# Mutating a nanobody at the helical face of UspA

The target was UspA, a bacterial universal stress protein. The site was a mostly helical surface, where charged side chains lay beside a small nonpolar patch.

Target sequence: MTILVAYAPRPEGQAALDKGIEIARSRKERLVVVNAGPGGSKDDASLAEVADVERVEALLAASGLEAEFKQFVRGASAVSEIEALIDSLHISLLVIGLRKRTAVGKLIMGSVAQDILLSVSCPVLAVKAG

Starting nanobody (VHH): EVQLVESGGGLVQPGGSLRLSCAASGYSNSFYVMGWYRQAPGKGREFVAAIWSDGFTSYADSVKGRFTISRDNSKNTVYLQMNSLRAEDTAVYYCAADDPRTFKYLYWGQGTQVTVSS

This is the structural model for those sequences.
Amino acid sequence: MTILVAYAPRPEGQAALDKGIEIARSRKERLVVVNAGPGGSKDDASLAEVADVERVEALLAASGLEAEFKQFVRGASAVSEIEALIDSLHISLLVIGLRKRTAVGKLIMGSVAQDILLSVSCPVLAVKAG
Amino acid sequence: EVQLVESGGGLVQPGGSLRLSCAASGYSNSFYVMGWYRQAPGKGREFVAAIWSDGFTSYADSVKGRFTISRDNSKNTVYLQMNSLRAEDTAVYYCAADDPRTFKYLYWGQGTQVTVSS
Repeated sequence: MTILVAYAPRPEGQAALDKGIEIARSRKERLVVVNAGPGGSKDDASLAEVADVERVEALLAASGLEAEFKQFVRGASAVSEIEALIDSLHISLLVIGLRKRTAVGKLIMGSVAQDILLSVSCPVLAVKAG
Repeated sequence: EVQLVESGGGLVQPGGSLRLSCAASGYSNSFYVMGWYRQAPGKGREFVAAIWSDGFTSYADSVKGRFTISRDNSKNTVYLQMNSLRAEDTAVYYCAADDPRTFKYLYWGQGTQVTVSS
């Protein structure tokens, strides 16, 4: 069985990664970390840069897990890429991150998180940043 | 500024031992994970061993049973005890540390040379 983490280089993405590592260790399962988006935006902050990839890959190498990092920037949405991975890798759990809206303390569920919850068929664990 | 300083490298014969140290300065909190990576001439950098803030340790298959990672919680220092050294362990050994609060930076030391030769 494989745990999938939807990663972005943000506090909520890190929270999901940390939890994914914890659960995969506890269950002795494989871990796949995915960062994906369609591309075409110059400053898409949800996409991992070279330094982010290096850091995540170093963390995964140190995790003691059978783990890998996958990045897809090829015109498809993050949700579409995640759905494809869920089907092809027999994902037992998808881990995603959520953040609070700082001004009012309300949870902000970004468009990707909403789309994931509405469309994916495997269990989803949402981890709050902070 | 955070700095990682490695020490303990050197020349040793096959079957010998070395103990590497990595001390962090400019940082008052514990790192999430500290570990060792190595790079042999003409090869990519590869993972060696790590110790996590909860005490979990992990090792590359090639060093398991021969190398032991440990930490001194009071000093933000990590050690790598390398026993039964082989020629293929020859590499520059880099200390690395990750701080979850920055989530963007992996700190690296300057590296220390380990040479195993008869």

Numbering runs sequentially along each chain, without an antibody numbering scheme. All structures and outcomes here came from computer predictions, not measurements.

At the start, the binder's Trp52 lay against target Ile21, Arg25, Leu59, Ala62 and Ser63, while framework residues Tyr37 and Phe47 covered target Ala58, Ala61 and Ala62. CDR3 reached target Arg55 and the stretch from Pro9 to Gln14. Each variant was built on and compared with the best so far, called the working design. Mutations always refer to the binder.

## The CDR2 edge

The first mutation was Thr57Ile, at a CDR2 position with no steady target contact. Its predicted effect on binding was a probable improvement, and it was carried forward. Ile57 made no steady contact either, although binder Lys104, over in CDR3, gained a backbone-to-backbone hydrogen bond with target Asp52. Isoleucine may have stabilized the local strand, but the contacts did not explain the gain.

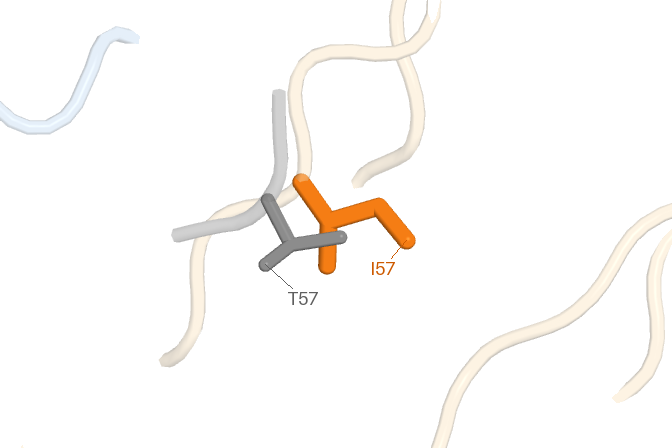
Thr57Ile, with no target residue near enough to draw; close-ups show old side chains in gray, new ones in orange and target residues in blue. Here and below, any dashes link polar atoms that lie close in one sampled model; the text counts only contacts that most of the models share.

Next came Tyr32Leu with Ser58Arg. Tyr32 had hydrogen-bonded to target Asp18 and rested against Asp18 and Leu59, while Ser58 had hydrogen-bonded to the backbone of target Ala62. The short version: likely much worse binding. The complex could not be modelled with confidence. Losing the tyrosine hydroxyl or crowding the helix end with arginine could each have been responsible.

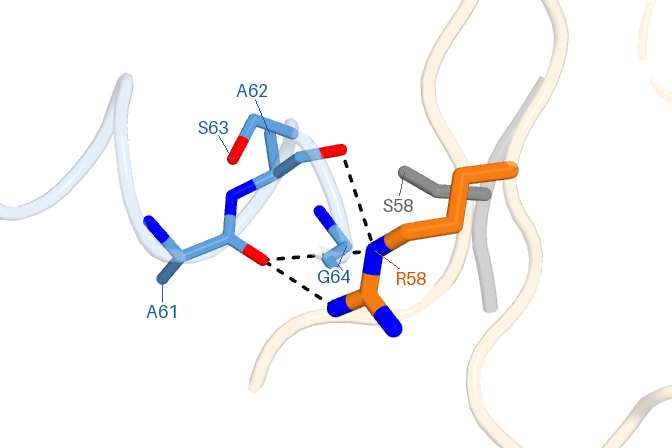
Ser58Arg beside target Ala61, Ala62, Ser63 and Gly64.

Ser58Gly with Lys104Thr altered the residues bonded to the backbones of target Ala62 and Asp52, respectively. For this variant, predicted affinity declined sharply, and no reliable binding arrangement emerged. Glycine had no hydroxyl to offer, and branched threonine might have reshaped CDR3.

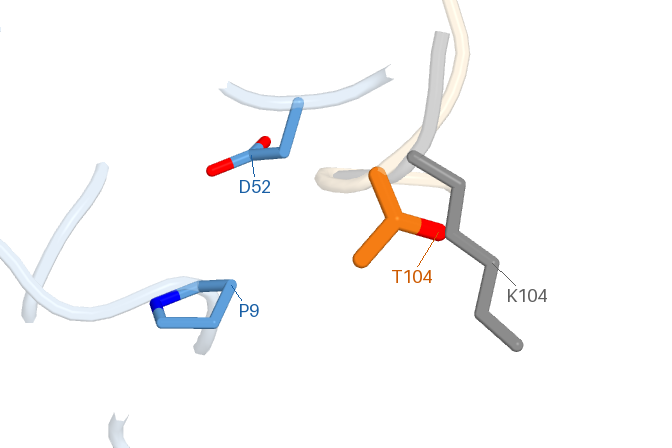
Lys104Thr with target Pro9 and Asp52.

Phe56Ile was then paired with Ser58Glu. The Phe56 ring had lain against target Arg25, Ser63 and Gly64, next to the serine's bond with Ala62. The prediction was a probable severe impairment, again with the binder's placement uncertain. Glutamate would be a poor partner for backbone carbonyls at a helix end, and isoleucine lacked a flat face for arginine.

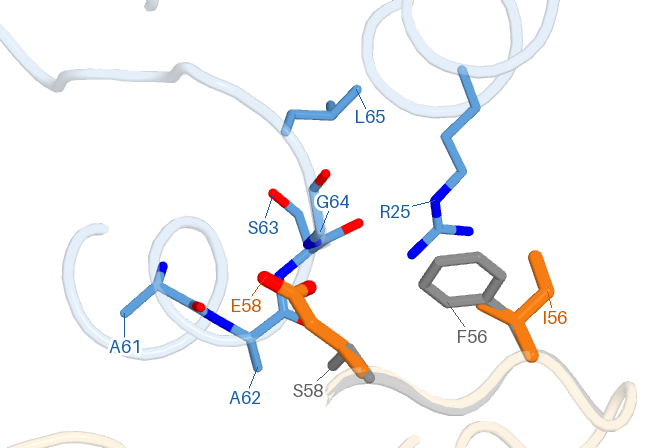
Phe56Ile and Ser58Glu laid onto the earlier design's pose, near target Arg25 and Ala61 through Leu65.

## CDR3 and CDR2 along the helices

Phe56Tyr came with Asp98Phe. Phe56 had covered target Arg25, Ser63 and Gly64, and Asp98 had formed a salt bridge with target Arg55. In short, binding was likely better, and both mutations entered the working design. Tyr56 kept the Arg25 contact, while Phe98 settled against target Arg55, Ala58 and Leu59. Binder Lys104 lost its backbone bond to target Asp52. Covering nonpolar surface plausibly outweighed the salt bridge, though this pair could not assign the credit.

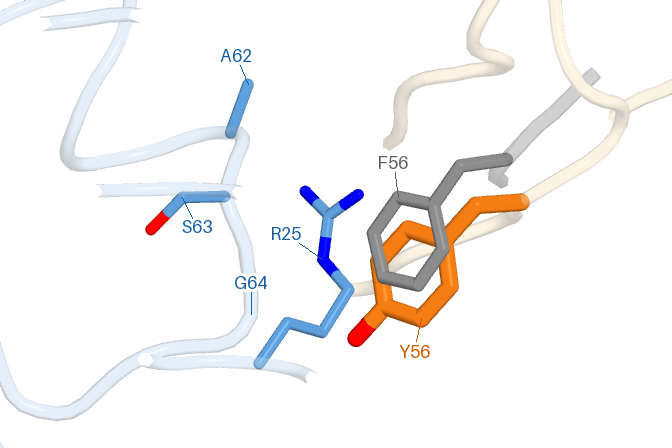
Phe56Tyr beside target Arg25, Ala62, Ser63 and Gly64.

Phe103Pro replaced a ring that touched target Pro9, Arg10, Pro11 and Gln14, at a position whose backbone hydrogen-bonded to target Arg55. Predicted affinity held steady, so the working design stayed. Pro103 made no steady contact, and binder Tyr32 lost its Asp18 bond and Leu59 contact. However, binder Asp54 gained a salt bridge to target Arg25, and binder Tyr105 leaned on and hydrogen-bonded to target Gln14. Those gains may have offset the losses.

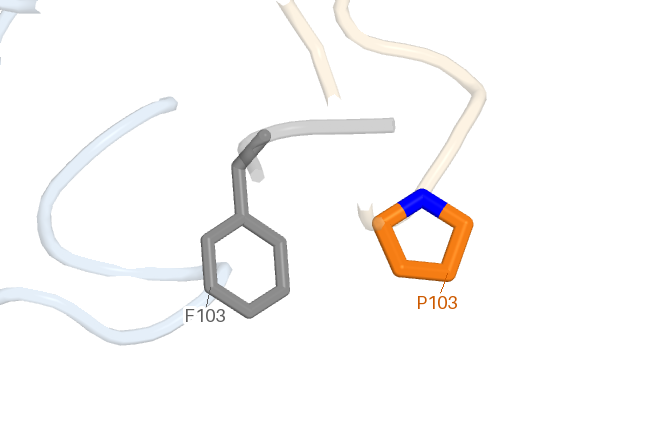
Phe103Pro with the old binder laid onto the new pose and no target residue near enough to draw.

Thr102Gly was tried together with Phe103Pro. Thr102 had no steady contact, whereas Phe103 met the target's Pro9 to Gln14 stretch and Arg55. This was a probable wash for binding and was not kept. Neither new residue engaged the target steadily. The same Asp54 and Tyr105 contacts appeared, and Tyr32 again lost its hydrogen bond, suggesting that the threonine mattered little here.

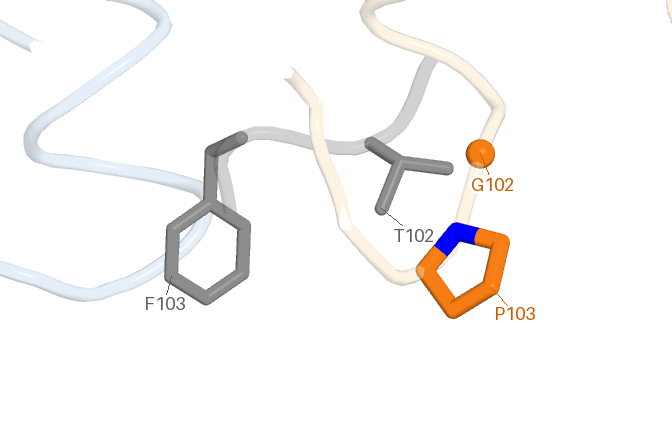
Thr102Gly and Phe103Pro with the old binder laid onto the new pose and no target residue within drawing range.

Ser58Asn with Phe103Pro changed both the serine bonded to target Ala62 and that same CDR3 ring. The upshot was likely no change in binding, and neither was adopted. Asn58 hydrogen-bonded to the backbone of target Ala61 and touched Gly64. Pro103 stayed off the target, while binder Asp54 and Tyr105 again reached Arg25 and Gln14. Asparagine was probably tolerated because, like serine, it was compact, neutral and able to donate a hydrogen bond.

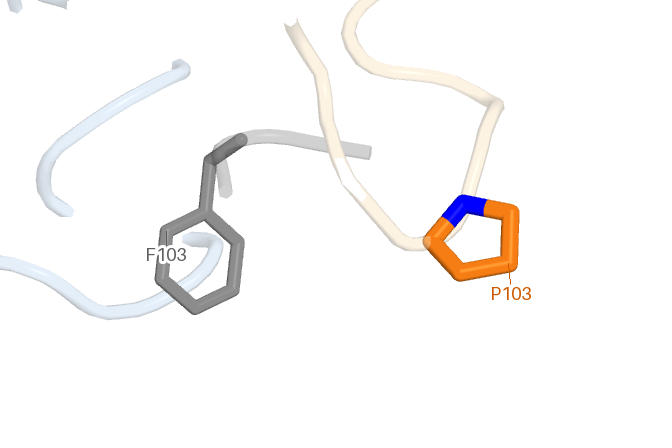
Phe103Pro with the old binder laid onto the new pose; no target residue lies close enough to appear.

Tyr56Trp and Ser58Leu enlarged the residues touching target Arg25 and the Ala62 backbone, respectively. Computed affinity fell steeply, with no dependable model of the complex. Leucine could not replace serine's hydrogen bond, and tryptophan may have added crowding. Like the other Ser58 variants, this one carried a second mutation, so the serine's importance remained an inference.

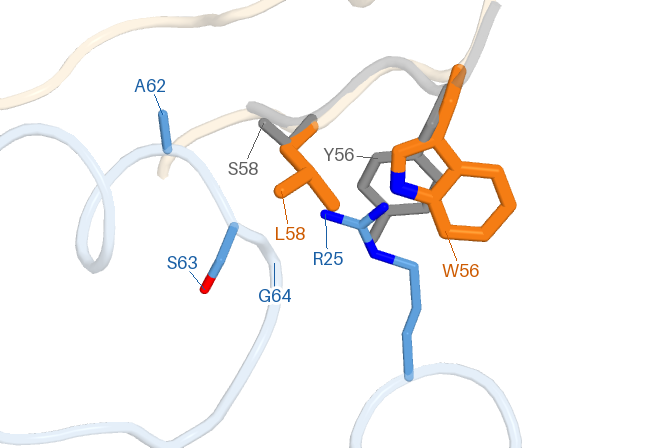
Tyr56Trp and Ser58Leu laid onto the earlier design's pose, beside target Arg25, Ala62, Ser63 and Gly64.

Asp54Gln was combined with Lys104Asp. In the working design, binder Asp54 only grazed target Arg25, and Lys104 formed a salt bridge with target Asp52. The result was a probable major impairment of binding. Gln54 had no steady contact, Asp104 just brushed target Arg55, and binder Tyr32 let go of target Asp18 and Leu59. Reversing a charge near an acidic target residue was a plausible cause, though not an isolated one.

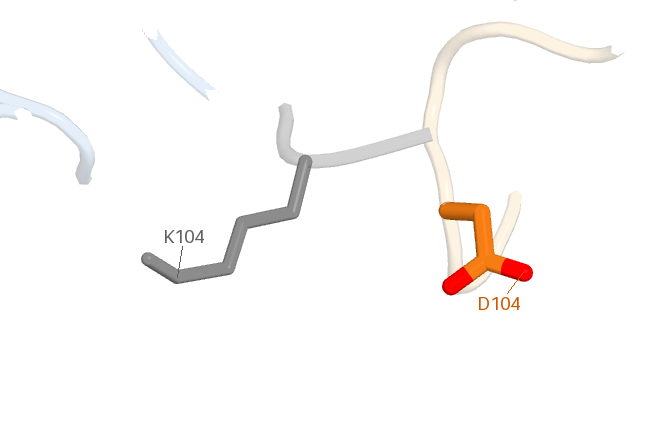
Lys104Asp with the old binder laid onto the new pose and no target residue near enough to draw.

## The CDR3 tip and neighbouring aromatics

Phe103Leu was paired with Tyr105His. Phe103 had spanned target Pro9, Arg10, Pro11 and Gln14 and bonded through its backbone to Arg55, which Tyr105 scarcely reached. The short version: likely better binding, and both were carried forward. Leu103 retained Arg10, Pro11 and the backbone bond, while His105 remained marginal. Binder Lys104 now rested on target Gln14 and formed a salt bridge with Asp18. The smaller side chains may have let the loop settle so that the lysine could reach them.

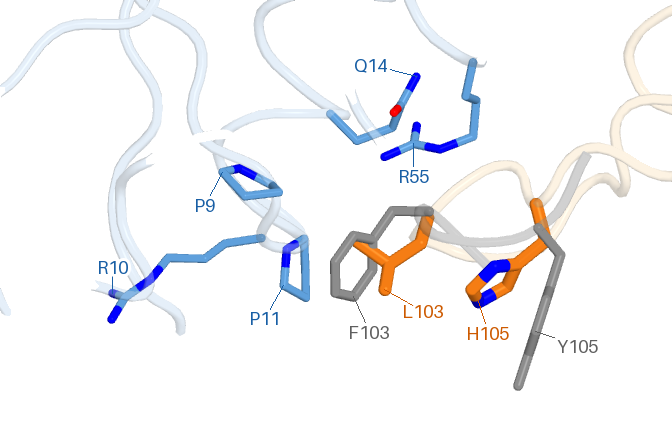
Phe103Leu and Tyr105His with target Pro9, Arg10, Pro11, Gln14 and Arg55.

Leu103Pro with His105Pro replaced the leucine on target Arg10, Pro11 and Arg55, and the histidine at the fringe of Arg55. Predicted affinity dropped substantially. Pro103 had no steady contact, although Pro105 touched Arg55 and binder Pro100 met Gln14. Binder Lys104 lost Gln14 and Asp18, and Tyr32 lost Leu59. Proline at 103 had been tolerated earlier, so flanking the lysine with rigid residues on both sides may have been the problem.

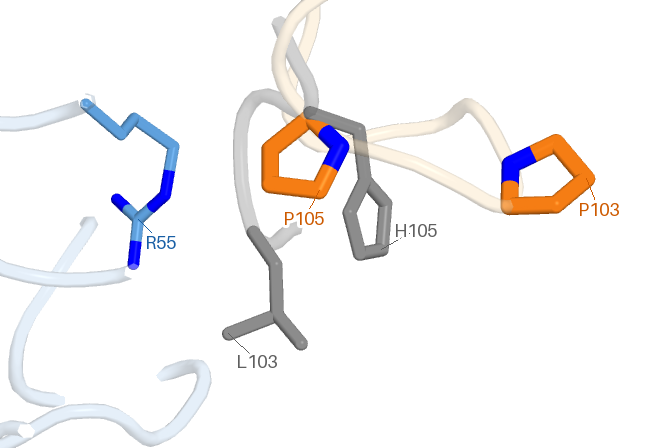
Leu103Pro and His105Pro near target Arg55, with the old binder laid onto the new pose.

Phe98Asp and Leu103Phe restored the starting residues at these positions. Phe98 had covered target Arg55, Ala58 and Leu59, while Leu103 held Arg10, Pro11 and Arg55. This was a probable impairment of binding. Asp98 regained its Arg55 salt bridge and touched Leu59, but not Ala58. Phe103 spread across Pro9, Arg10, Pro11 and Gln14 without the backbone bond. Binder Lys104 lost Gln14 and Asp18, and Trp52 lost Leu59. The larger ring may have displaced the lysine while aspartate covered the nonpolar patch less well.

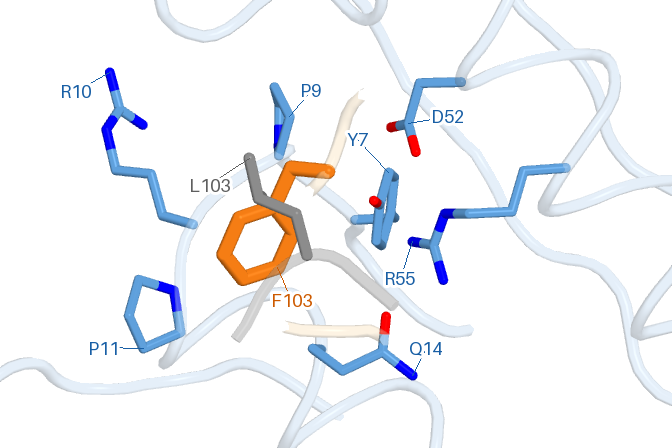
Leu103Phe with the old binder laid onto the new pose, among target residues including Pro9, Arg10, Pro11, Gln14 and Arg55.

Tyr32Phe with Phe98Tyr removed a hydroxyl from one ring and added one to another. Tyr32 had engaged target Asp18 and Leu59, and Phe98 had lain on Arg55, Ala58 and Leu59. In brief, binding was likely worse. Phe32 only skimmed Asp18, while Tyr98 hydrogen-bonded to Gln14 and Asp18 and kept Arg55 and Leu59. Binder Asp54 bridged to target Arg25, and His105 met Gln14 and Arg55, but Leu103 lost its target contacts. The new bonds apparently did not make up for loosening positions 32 and 103.

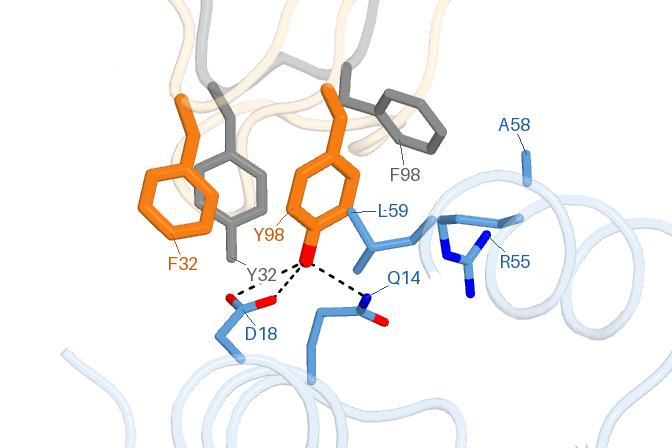
Tyr32Phe and Phe98Tyr with target Gln14, Asp18, Arg55, Ala58 and Leu59.

Leu103Tyr with His105Pro again changed the leucine on target Arg10, Pro11 and Arg55, and the histidine that just reached Arg55. Modelled affinity declined greatly. Tyr103 lay against target Pro9 and Arg10 and hydrogen-bonded to their backbones, while Pro105 had no steady contact. Binder Lys104 lost Gln14 and Asp18, as in the other His105Pro variant. That recurrence cast suspicion on the proline, although position 103 had changed both times.

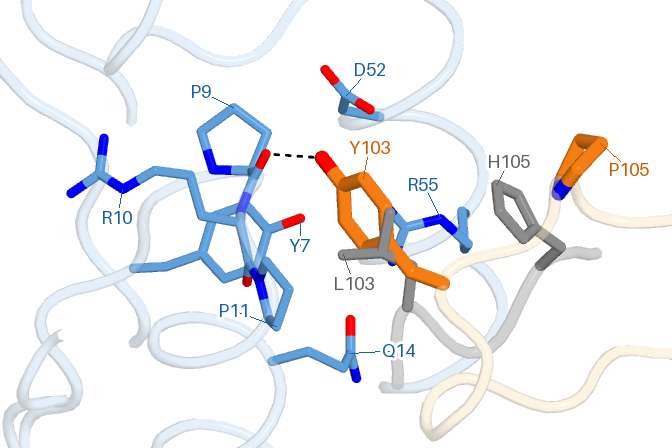
Leu103Tyr and His105Pro with the old binder laid onto the new pose, near target residues including Pro9, Arg10, Pro11, Gln14 and Arg55.

Tyr56His altered a ring that now touched target Arg25 and Gly64. It was a probable wash for binding and was not kept. His56 retained only the Arg25 contact, suggesting that a smaller flat ring was enough there.

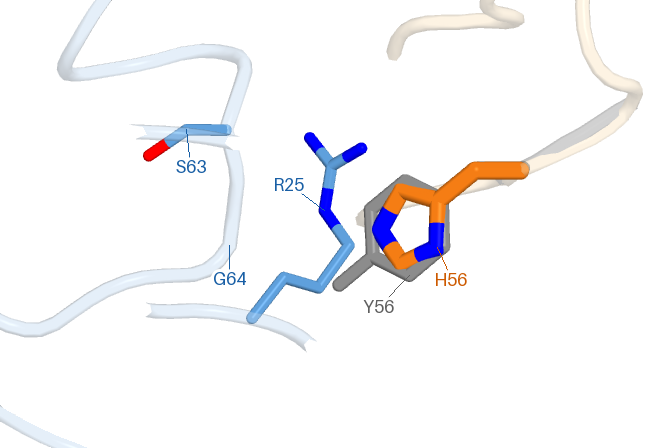
Tyr56His beside target Arg25, Ser63 and Gly64.

## The whole interface

The best design carried Phe56Tyr, Thr57Ile, Asp98Phe, Phe103Leu and Tyr105His. It was predicted to bind far better than the starting nanobody, with a confidently modelled interface.

Final sequence: EVQLVESGGGLVQPGGSLRLSCAASGYSNSFYVMGWYRQAPGKGREFVAAIWSDGYISYADSVKGRFTISRDNSKNTVYLQMNSLRAEDTAVYYCAAFDPRTLKHLYWGQGTQVTVSS

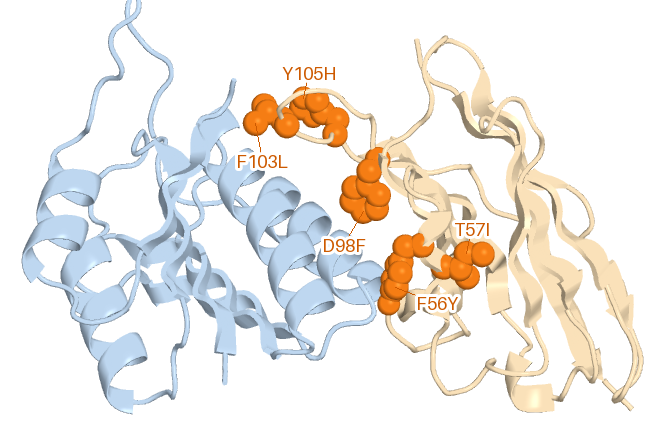
The final complex, with the target in pale blue, the binder in pale orange and side chains that differ from the start as orange spheres.

## What UspA wants from a binder

The predictions favored aromatic cover over the target's Ala58 to Ala62 patch, supplied by binder Tyr37, Phe47, Trp52 and Phe98. The first three were never mutated, so their case rested on contacts alone. Around that core, the models favored tyrosine at binder position 32 for target Asp18, a flat ring at 56 for Arg25, and a compact, neutral hydrogen-bond donor at 58 for the helix-end backbone. Isoleucine at 57 helped without a steady contact.

In CDR3, the preferred combination was Leu103 against target Arg10 and Pro11, Lys104 reaching Gln14 and Asp18, and histidine at 105, with Leu106 resting on Arg55.

The predictions argued against glycine, leucine or charged residues at binder position 58, losing the Tyr32 hydroxyl, replacing Lys104, and proline at 105. Each of those warnings came from paired mutations, so none was established for a single change.